# Substitutions in a minibinder against a Brevibacillus brevis carbohydrate deacetylase

Target, the carbohydrate deacetylase: MKLIVNADDFGYSKGVNLGIVEAHREGVVTSATLMVNMEGFEHAVGLAKEHPTLGVGIHLVLTCGSPVSQDVPSLTDGEGRFRRGQDHLISAVPEEIERELRAQLGRFVAAGLKLTHIDSHHHVHAHPAILPIVLKLAEEYRVPVRYPWLFGTQEKRDQLSILTTEGFSHHFYGDDLTVQSFVRIVEDMADYPVVEIMTHPAYLDEAVLTGSSYAKQRTTELKILTAAELKQYIHDQKIQLVTFSELG

Starting minibinder, 65 residues: MSESERKRLREIARWFFGGGQAAKHIRRSARARRLYEKVKAAKDEDERLEAIVKLFVSFLNSLMR

The site lay mostly on target loops. It combined a hydrophobic patch (A126, P128, W149, L150, F151), a histidine-rich region (H122, H123, H170, Y173) and a polar edge (Q86, D87). Binder helix 4 ran across these, leading into a tail of residues 64 and 65. Binder helix 1 shared the hydrophobic patch and reached target K156.

All structures and binding outcomes here came from computed predictions, and none was measured. Each step was compared with its parent, the best design up to that point.

## Step 1: R65H

Under R65H, predicted binding was about the same. Binder R65 had rested against target H122, while the histidine could not be placed reliably. The terminal arginine appeared dispensable here, and the parent was kept.

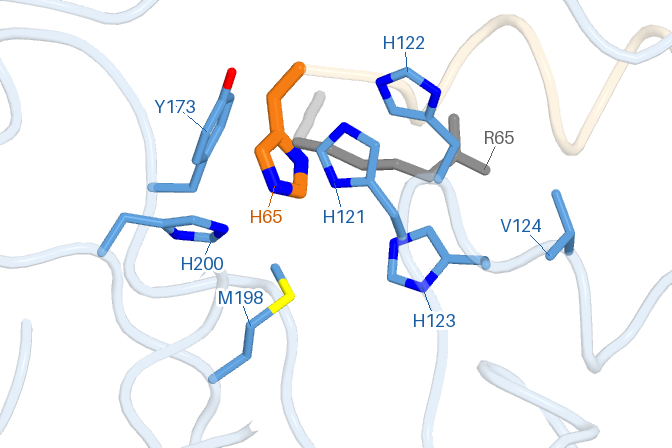
R65H near target H122, H123 and Y173, with the old side chain in gray, the new one in orange and target residues in blue. These views use one predicted model apiece and draw its polar contacts as dashes; the text counts only contacts that most of the models share.

## Step 2: M64E

With M64E, predicted binding improved slightly relative to the parent. Binder M64 had touched target Y173 and hydrogen-bonded to it through the backbone. E64 stayed against Y173, made backbone hydrogen bonds to target H123 and H170, and bonded its side chain to H170. A carboxylate plausibly suited these histidines, which can donate hydrogen bonds. M64E was carried forward.

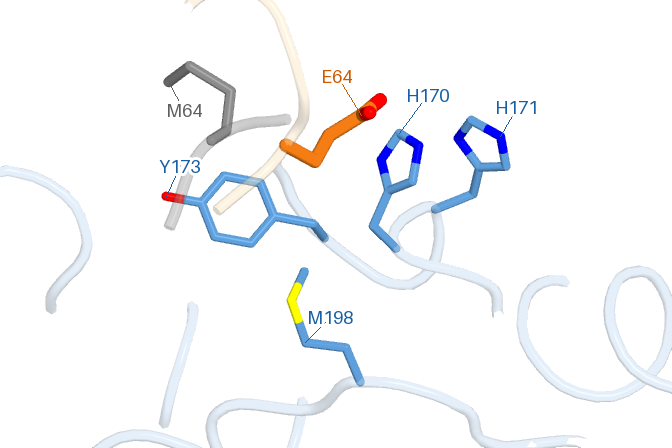
M64E beside target H170, Y173 and M198.

## Step 3: W15L

Following W15L, the binder was expected to bind about as tightly as the parent. Binder W15 had lain on target W149, whereas L15 met target F151 in a shifted pose. Binder L9 and F16 found new hydrophobic contacts, while E11 lost its salt bridge to target K156. These changes may have offset one another, and the substitution was not kept.

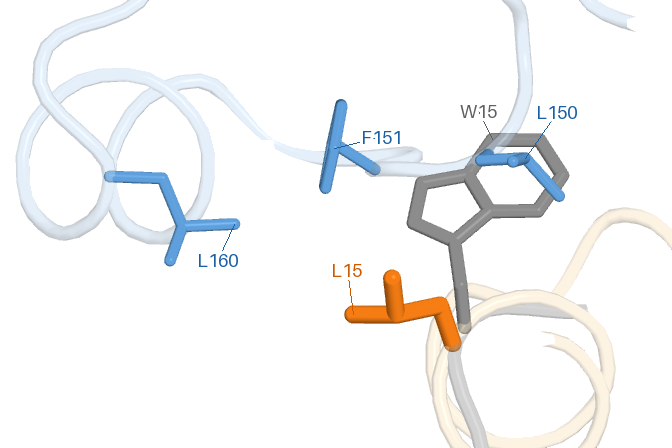
W15L near target L150, F151 and L160, with the old binder laid onto the new pose.

## Step 4: E11L

The predicted outcome of E11L for target engagement was a loss. Binder E11 had formed a salt bridge with target K156, which leucine cannot make. That may have been the cost in this parent, but the variant's pose was too uncertain to confirm it. The parent stayed.

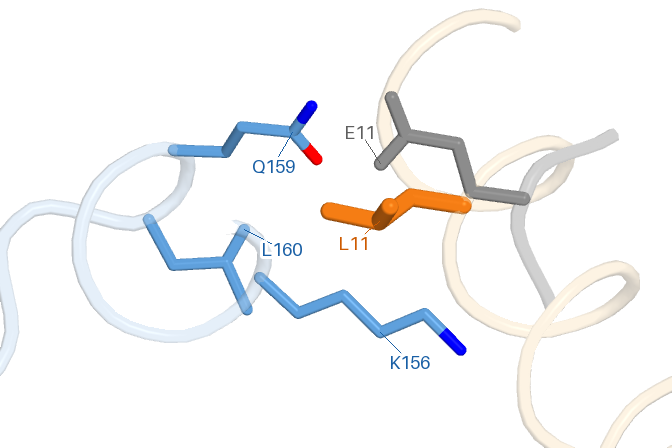
E11L beside target K156, Q159 and L160.

## Step 5: W15L, F16W and E64M

Carrying W15L, F16W and E64M, the binder roughly matched the parent in predicted binding. In a shifted pose, binder position 15 traded target W149 for L160, and W16 reached target L150, where F16 had lacked a stable contact. Binder M64 touched target H122 but lost the hydrogen bonds of E64. New packing may have compensated, although the individual effects could not be separated. None of the three was kept.

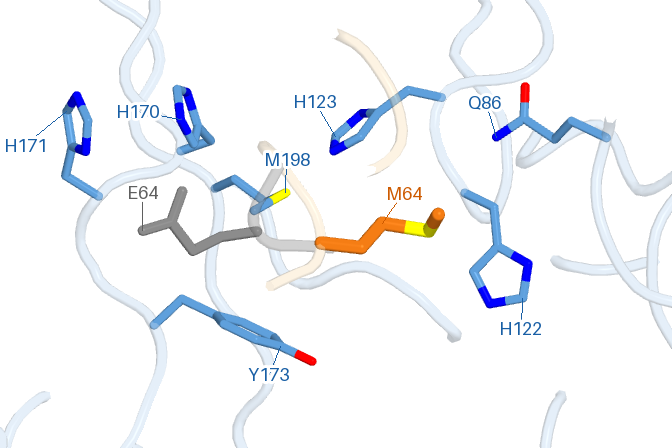
E64M among target H122, H123, H170 and Y173.

## Step 6: N61F

Under N61F, predicted binding was better. Binder N61 had hydrogen-bonded to target Q86, and the phenyl ring instead settled against target T63, G85, Q86 and H122. The pose shifted, and the backbone of binder S58 took up a hydrogen bond to Q86. The gain probably came from covering more surface while Q86 still had a polar partner. N61F entered the parent.

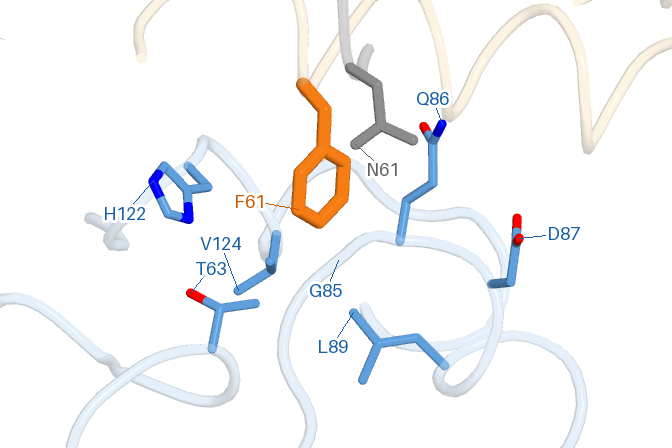
N61F beside target T63, G85, Q86 and H122.

## Step 7: E64M

With E64M, predicted binding deteriorated sharply relative to the parent. In this pose, binder E64 had hydrogen-bonded to target H123 and H200, despite lying near the like charge of target D8. Methionine still fitted against both histidines but lacked those bonds, suggesting that filling the space was not enough. E64 was retained.

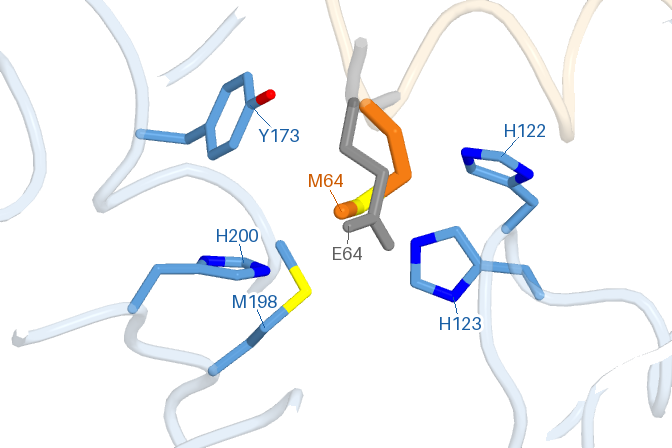
E64M among target H122, H123, M198 and H200.

## Step 8: R8L, E11L and F59Y

Following R8L, E11L and F59Y, the binder was expected to bind more tightly. Binder R8 had only grazed target P128 and P132, whereas L8 packed against both, a natural match for nonpolar proline rings. Binder Y59 brushed target W149 and H170, where F59 had made no consistent contact, and L11 lightly touched target L150.

Binder E11 had been only marginally in contact with target K156 in this parent, so replacing it may have cost less than in step 4. No single substitution could be credited, and all three were carried forward.

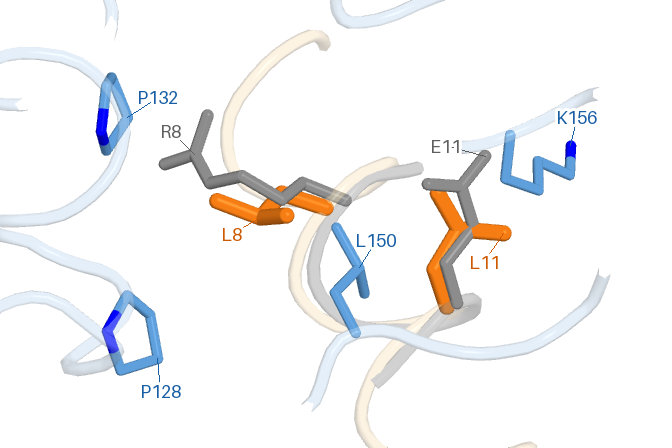
R8L and E11L near target P128, P132, L150 and K156.

## Step 9: W15L and E64M

The predicted outcome of W15L with E64M was a large loss of binding. Binder W15 had lain against target W149 and F151, and E64 had hydrogen-bonded to target H123 and H200. Neither replacement could be located with confidence, and this step alone did not show which was responsible. Both were dropped.

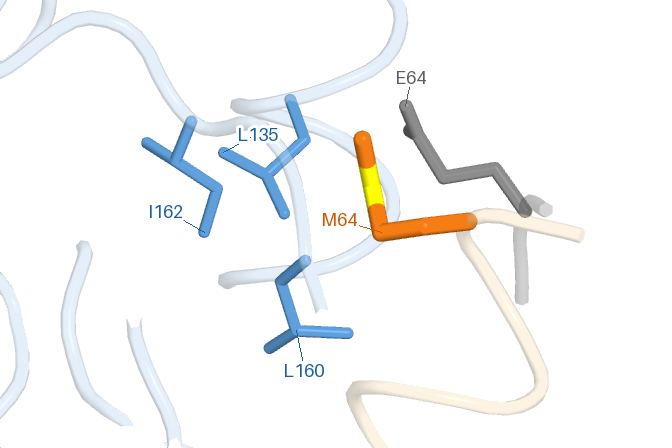
E64M with target L135, L160 and I162, with the old binder laid onto the new pose.

## Step 10: L60S

Carrying L60S, the binder formed a far weaker predicted interaction than the parent. Binder L60 had sat against target A126, and the serine variant had no dependable pose. A small polar side chain probably removed hydrophobic support from helix 4. L60 stayed.

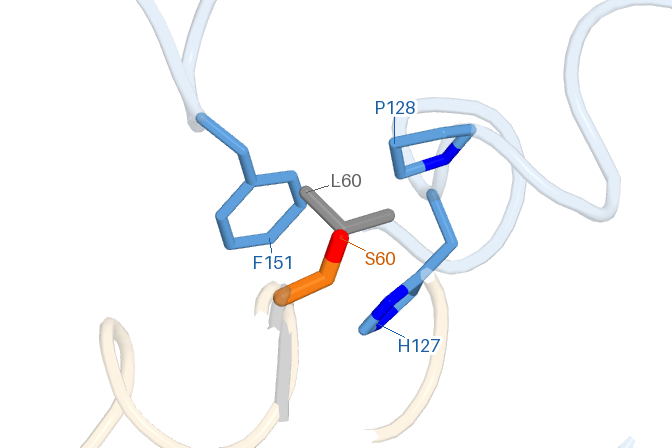
L60S near target H127, P128 and F151, with the old binder laid onto the new pose.

## Step 11: E64M

Under E64M alone, predicted binding was far worse. Binder E64 had bonded to target H123 and H200 and lain against Y173 and M198, while the methionine's placement was uncertain. As in step 7, losing the carboxylate was the likely cause, and it could have sufficed for the loss in step 9. The parent was unchanged.

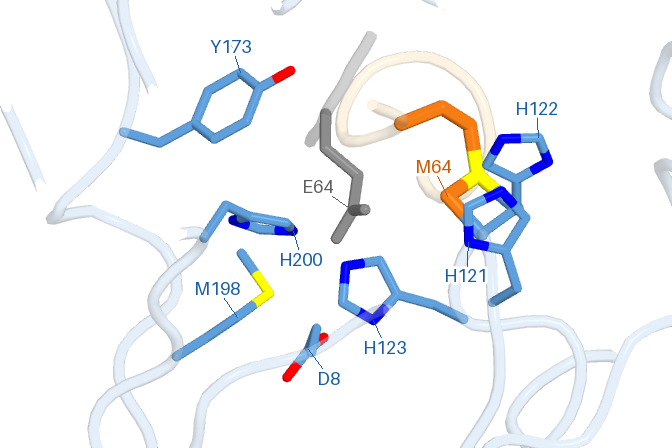
E64M among target D8, H123, Y173, M198 and H200.

## Step 12: F61N

With F61N, predicted binding improved relative to the parent. Binder F61 had contacted target T63, Q86, H122 and V124. The restored asparagine hydrogen-bonded to target D87 and the backbone of Q86, and binder V57 gained contact with target I90.

This reversed step 6, yet both steps were gains. The substitutions at 8, 11 and 59 had arrived in between, so the preference at 61 apparently depended on the rest of the binder. N61 was carried forward.

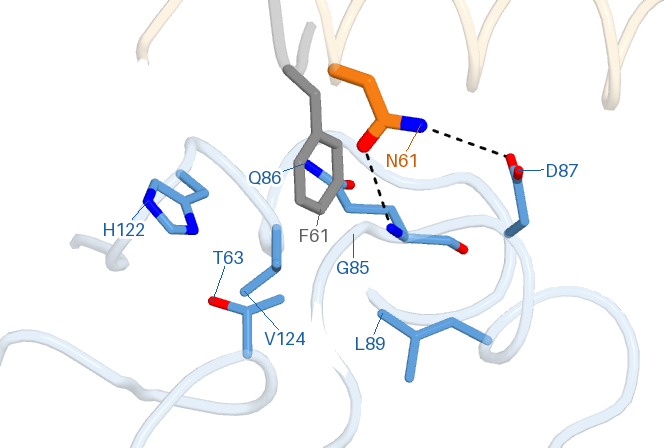
F61N beside target T63, Q86, D87 and H122.

## Step 13: W15L, R31H and R65H

Following W15L, R31H and R65H, the binder was expected to bind slightly less tightly. Binder L15 kept the contacts with target F151 and K156. Salt bridges from binder R31 to target D87 and from R65 to target D175 disappeared, while H65 made hydrogen bonds among target H122, H123 and H170. The lost charge pairs may have narrowly outweighed the new bonds, though no substitution was isolated. The set was not kept.

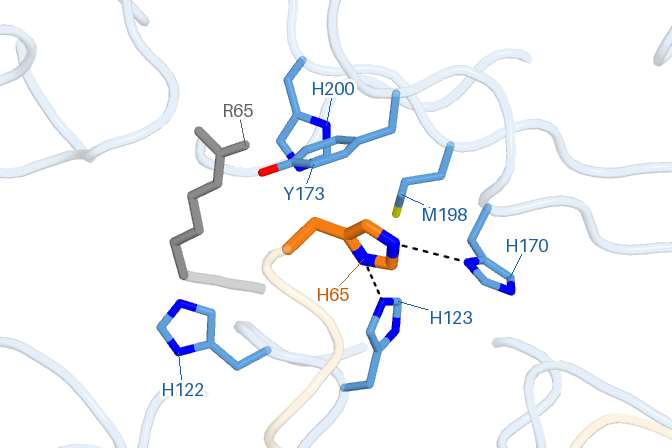
R65H among target H122, H123 and H170, with the old binder laid onto the new pose.

## Step 14: L63Y

The predicted outcome of L63Y for target engagement was a large loss. Binder L63 had fitted against target H123 and W149, and the tyrosine variant yielded no trustworthy arrangement. The longer, more rigid side chain may have been too bulky there. L63 was retained.

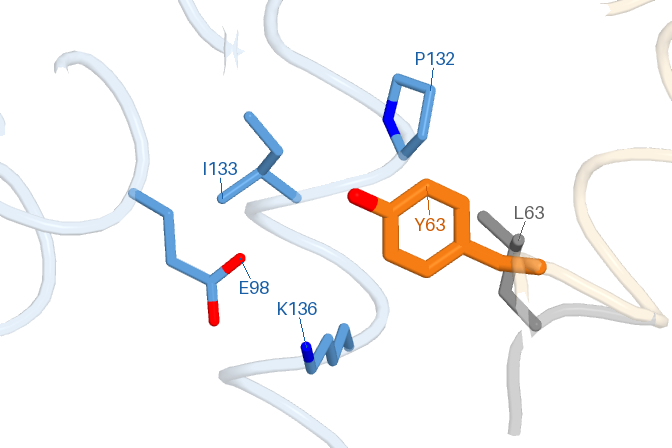
L63Y with target E98, P132, I133 and K136, with the old binder laid onto the new pose.

## Step 15: W15L and G19S

Carrying W15L and G19S, the binder formed a stronger predicted interaction than the parent. Binder position 15 exchanged target L150 for W149 while keeping F151 and K156. Binder S19 also reached F151, where glycine had made no lasting contact. Serine may have both added surface and steadied helix 1. W15L alone had been neutral, but in a different parent, so the credit remained with the pair. Both were carried forward.

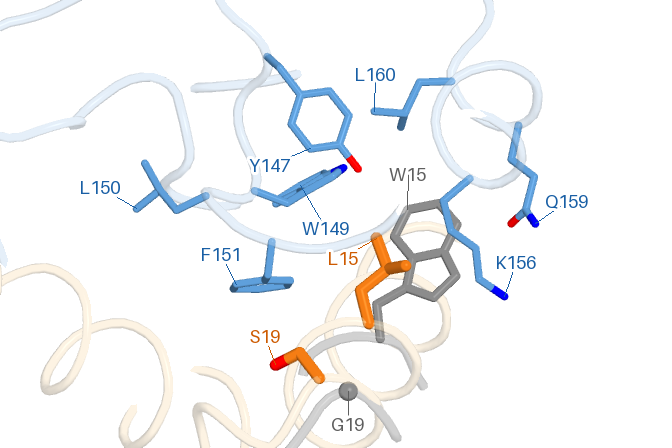
W15L and G19S beside target W149, F151 and K156.

## Step 16: R65T

Under R65T, predicted binding was worse. Binder R65 had sat near the like charge of target R84, whereas threonine formed hydrogen bonds with target Y173 and, through its backbone, S213. These local changes did not explain the loss. Packing lost elsewhere, by binder L8, L15 and V53, may have contributed. R65 stayed.

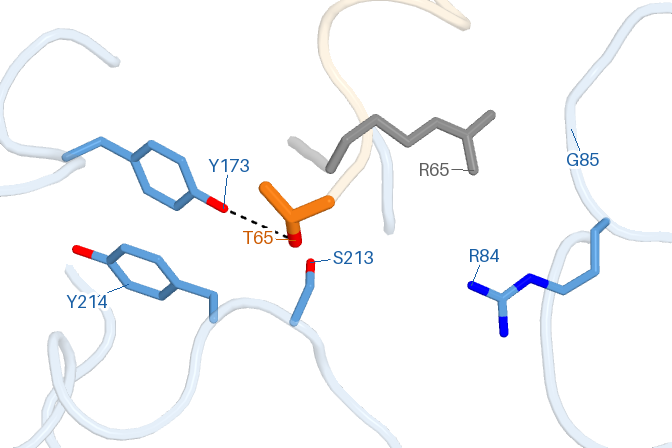
R65T near target R84, Y173 and S213.

## Step 17: R31K and F56V

With R31K and F56V, predicted binding deteriorated greatly relative to the parent. Binder K31 preserved the salt bridge to target D87. Binder F56 had spanned target A126, P128, W149 and F151, but valine reached only P128 and F151. Loss of the ring was therefore the likelier cause, although it was not tested alone. Neither substitution was kept.

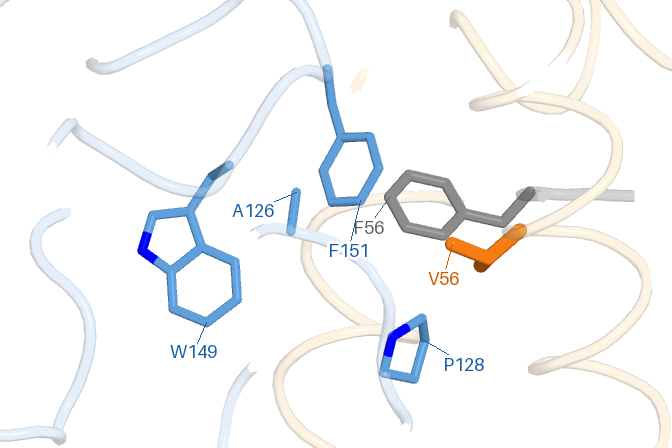
F56V beside target A126, P128, W149 and F151.

## Step 18: Q21V

Following Q21V, the binder was expected to bind about as tightly as the parent. Both side chains lay against target F151, suggesting that this contact did not depend on the glutamine's amide. The parent was retained.

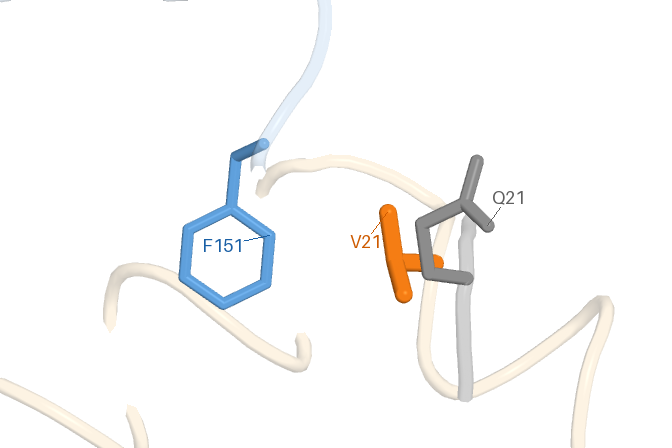
Q21V beside target F151.

## Step 19: R27K and R48Q

The predicted outcome of R27K with R48Q was essentially no change in binding. Neither binder position contacted the target consistently before or after, which probably explained the tolerance. The pair was not adopted.

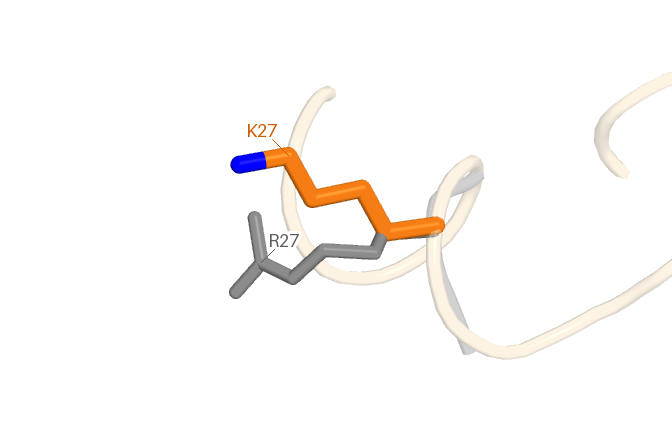
R27K, with no target residue close enough to be drawn.

## Final design

The best design overall came from step 15: MSESERKLLRLIARLFFGSGQAAKHIRRSARARRLYEKVKAAKDEDERLEAIVKLFVSYLNSLER

It differed from the start by R8L, E11L, W15L, G19S, F59Y and M64E. Its predicted binding was far better than that of the start, and its interface was modelled with confidence.

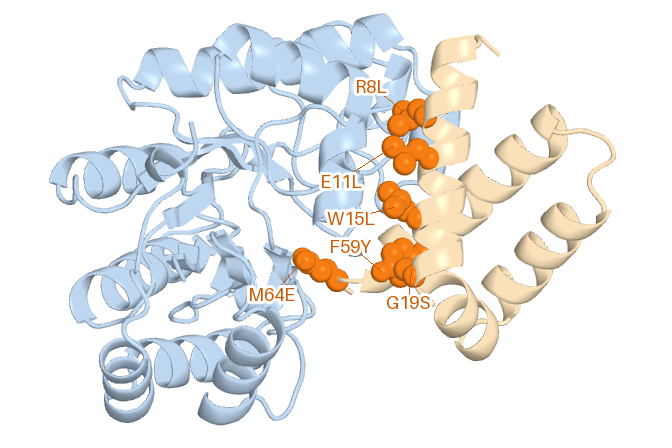
The final complex, with the target in pale blue, the binder in pale orange and the side chains that differ from the start as orange spheres.

## What the predictions favored

On binder helix 4, the predictions favored hydrophobic side chains of well-matched size: an aromatic ring at 56 over target A126, P128, W149 and F151, leucine at 60 against target A126, and leucine at 63 beside target H123. Serine at 60, tyrosine at 63 and valine at 56 (tested with R31K) all came with large predicted losses.

On helix 1, they favored a mostly nonpolar face, with leucines at 8, 11 and 15 and a small serine at 19 against target F151. These gains came only in combinations. Alone in an earlier parent, W15L was neutral and E11L, which removed a salt bridge, was unfavorable.

In the tail, they favored glutamate at 64, hydrogen-bonded to the target's histidines. Methionine was the residue to avoid there, especially in parents carrying F61. At 65, histidine was tolerated in the starting design, while threonine was disfavored later.

At the target's Q86 and D87 edge, the preferred design held a positive charge at binder 31 and a hydrogen-bonding asparagine at 61, although phenylalanine at 61 had been preferred in an earlier parent. Binder positions 21, 27 and 48 tolerated the replacements tried with little predicted effect.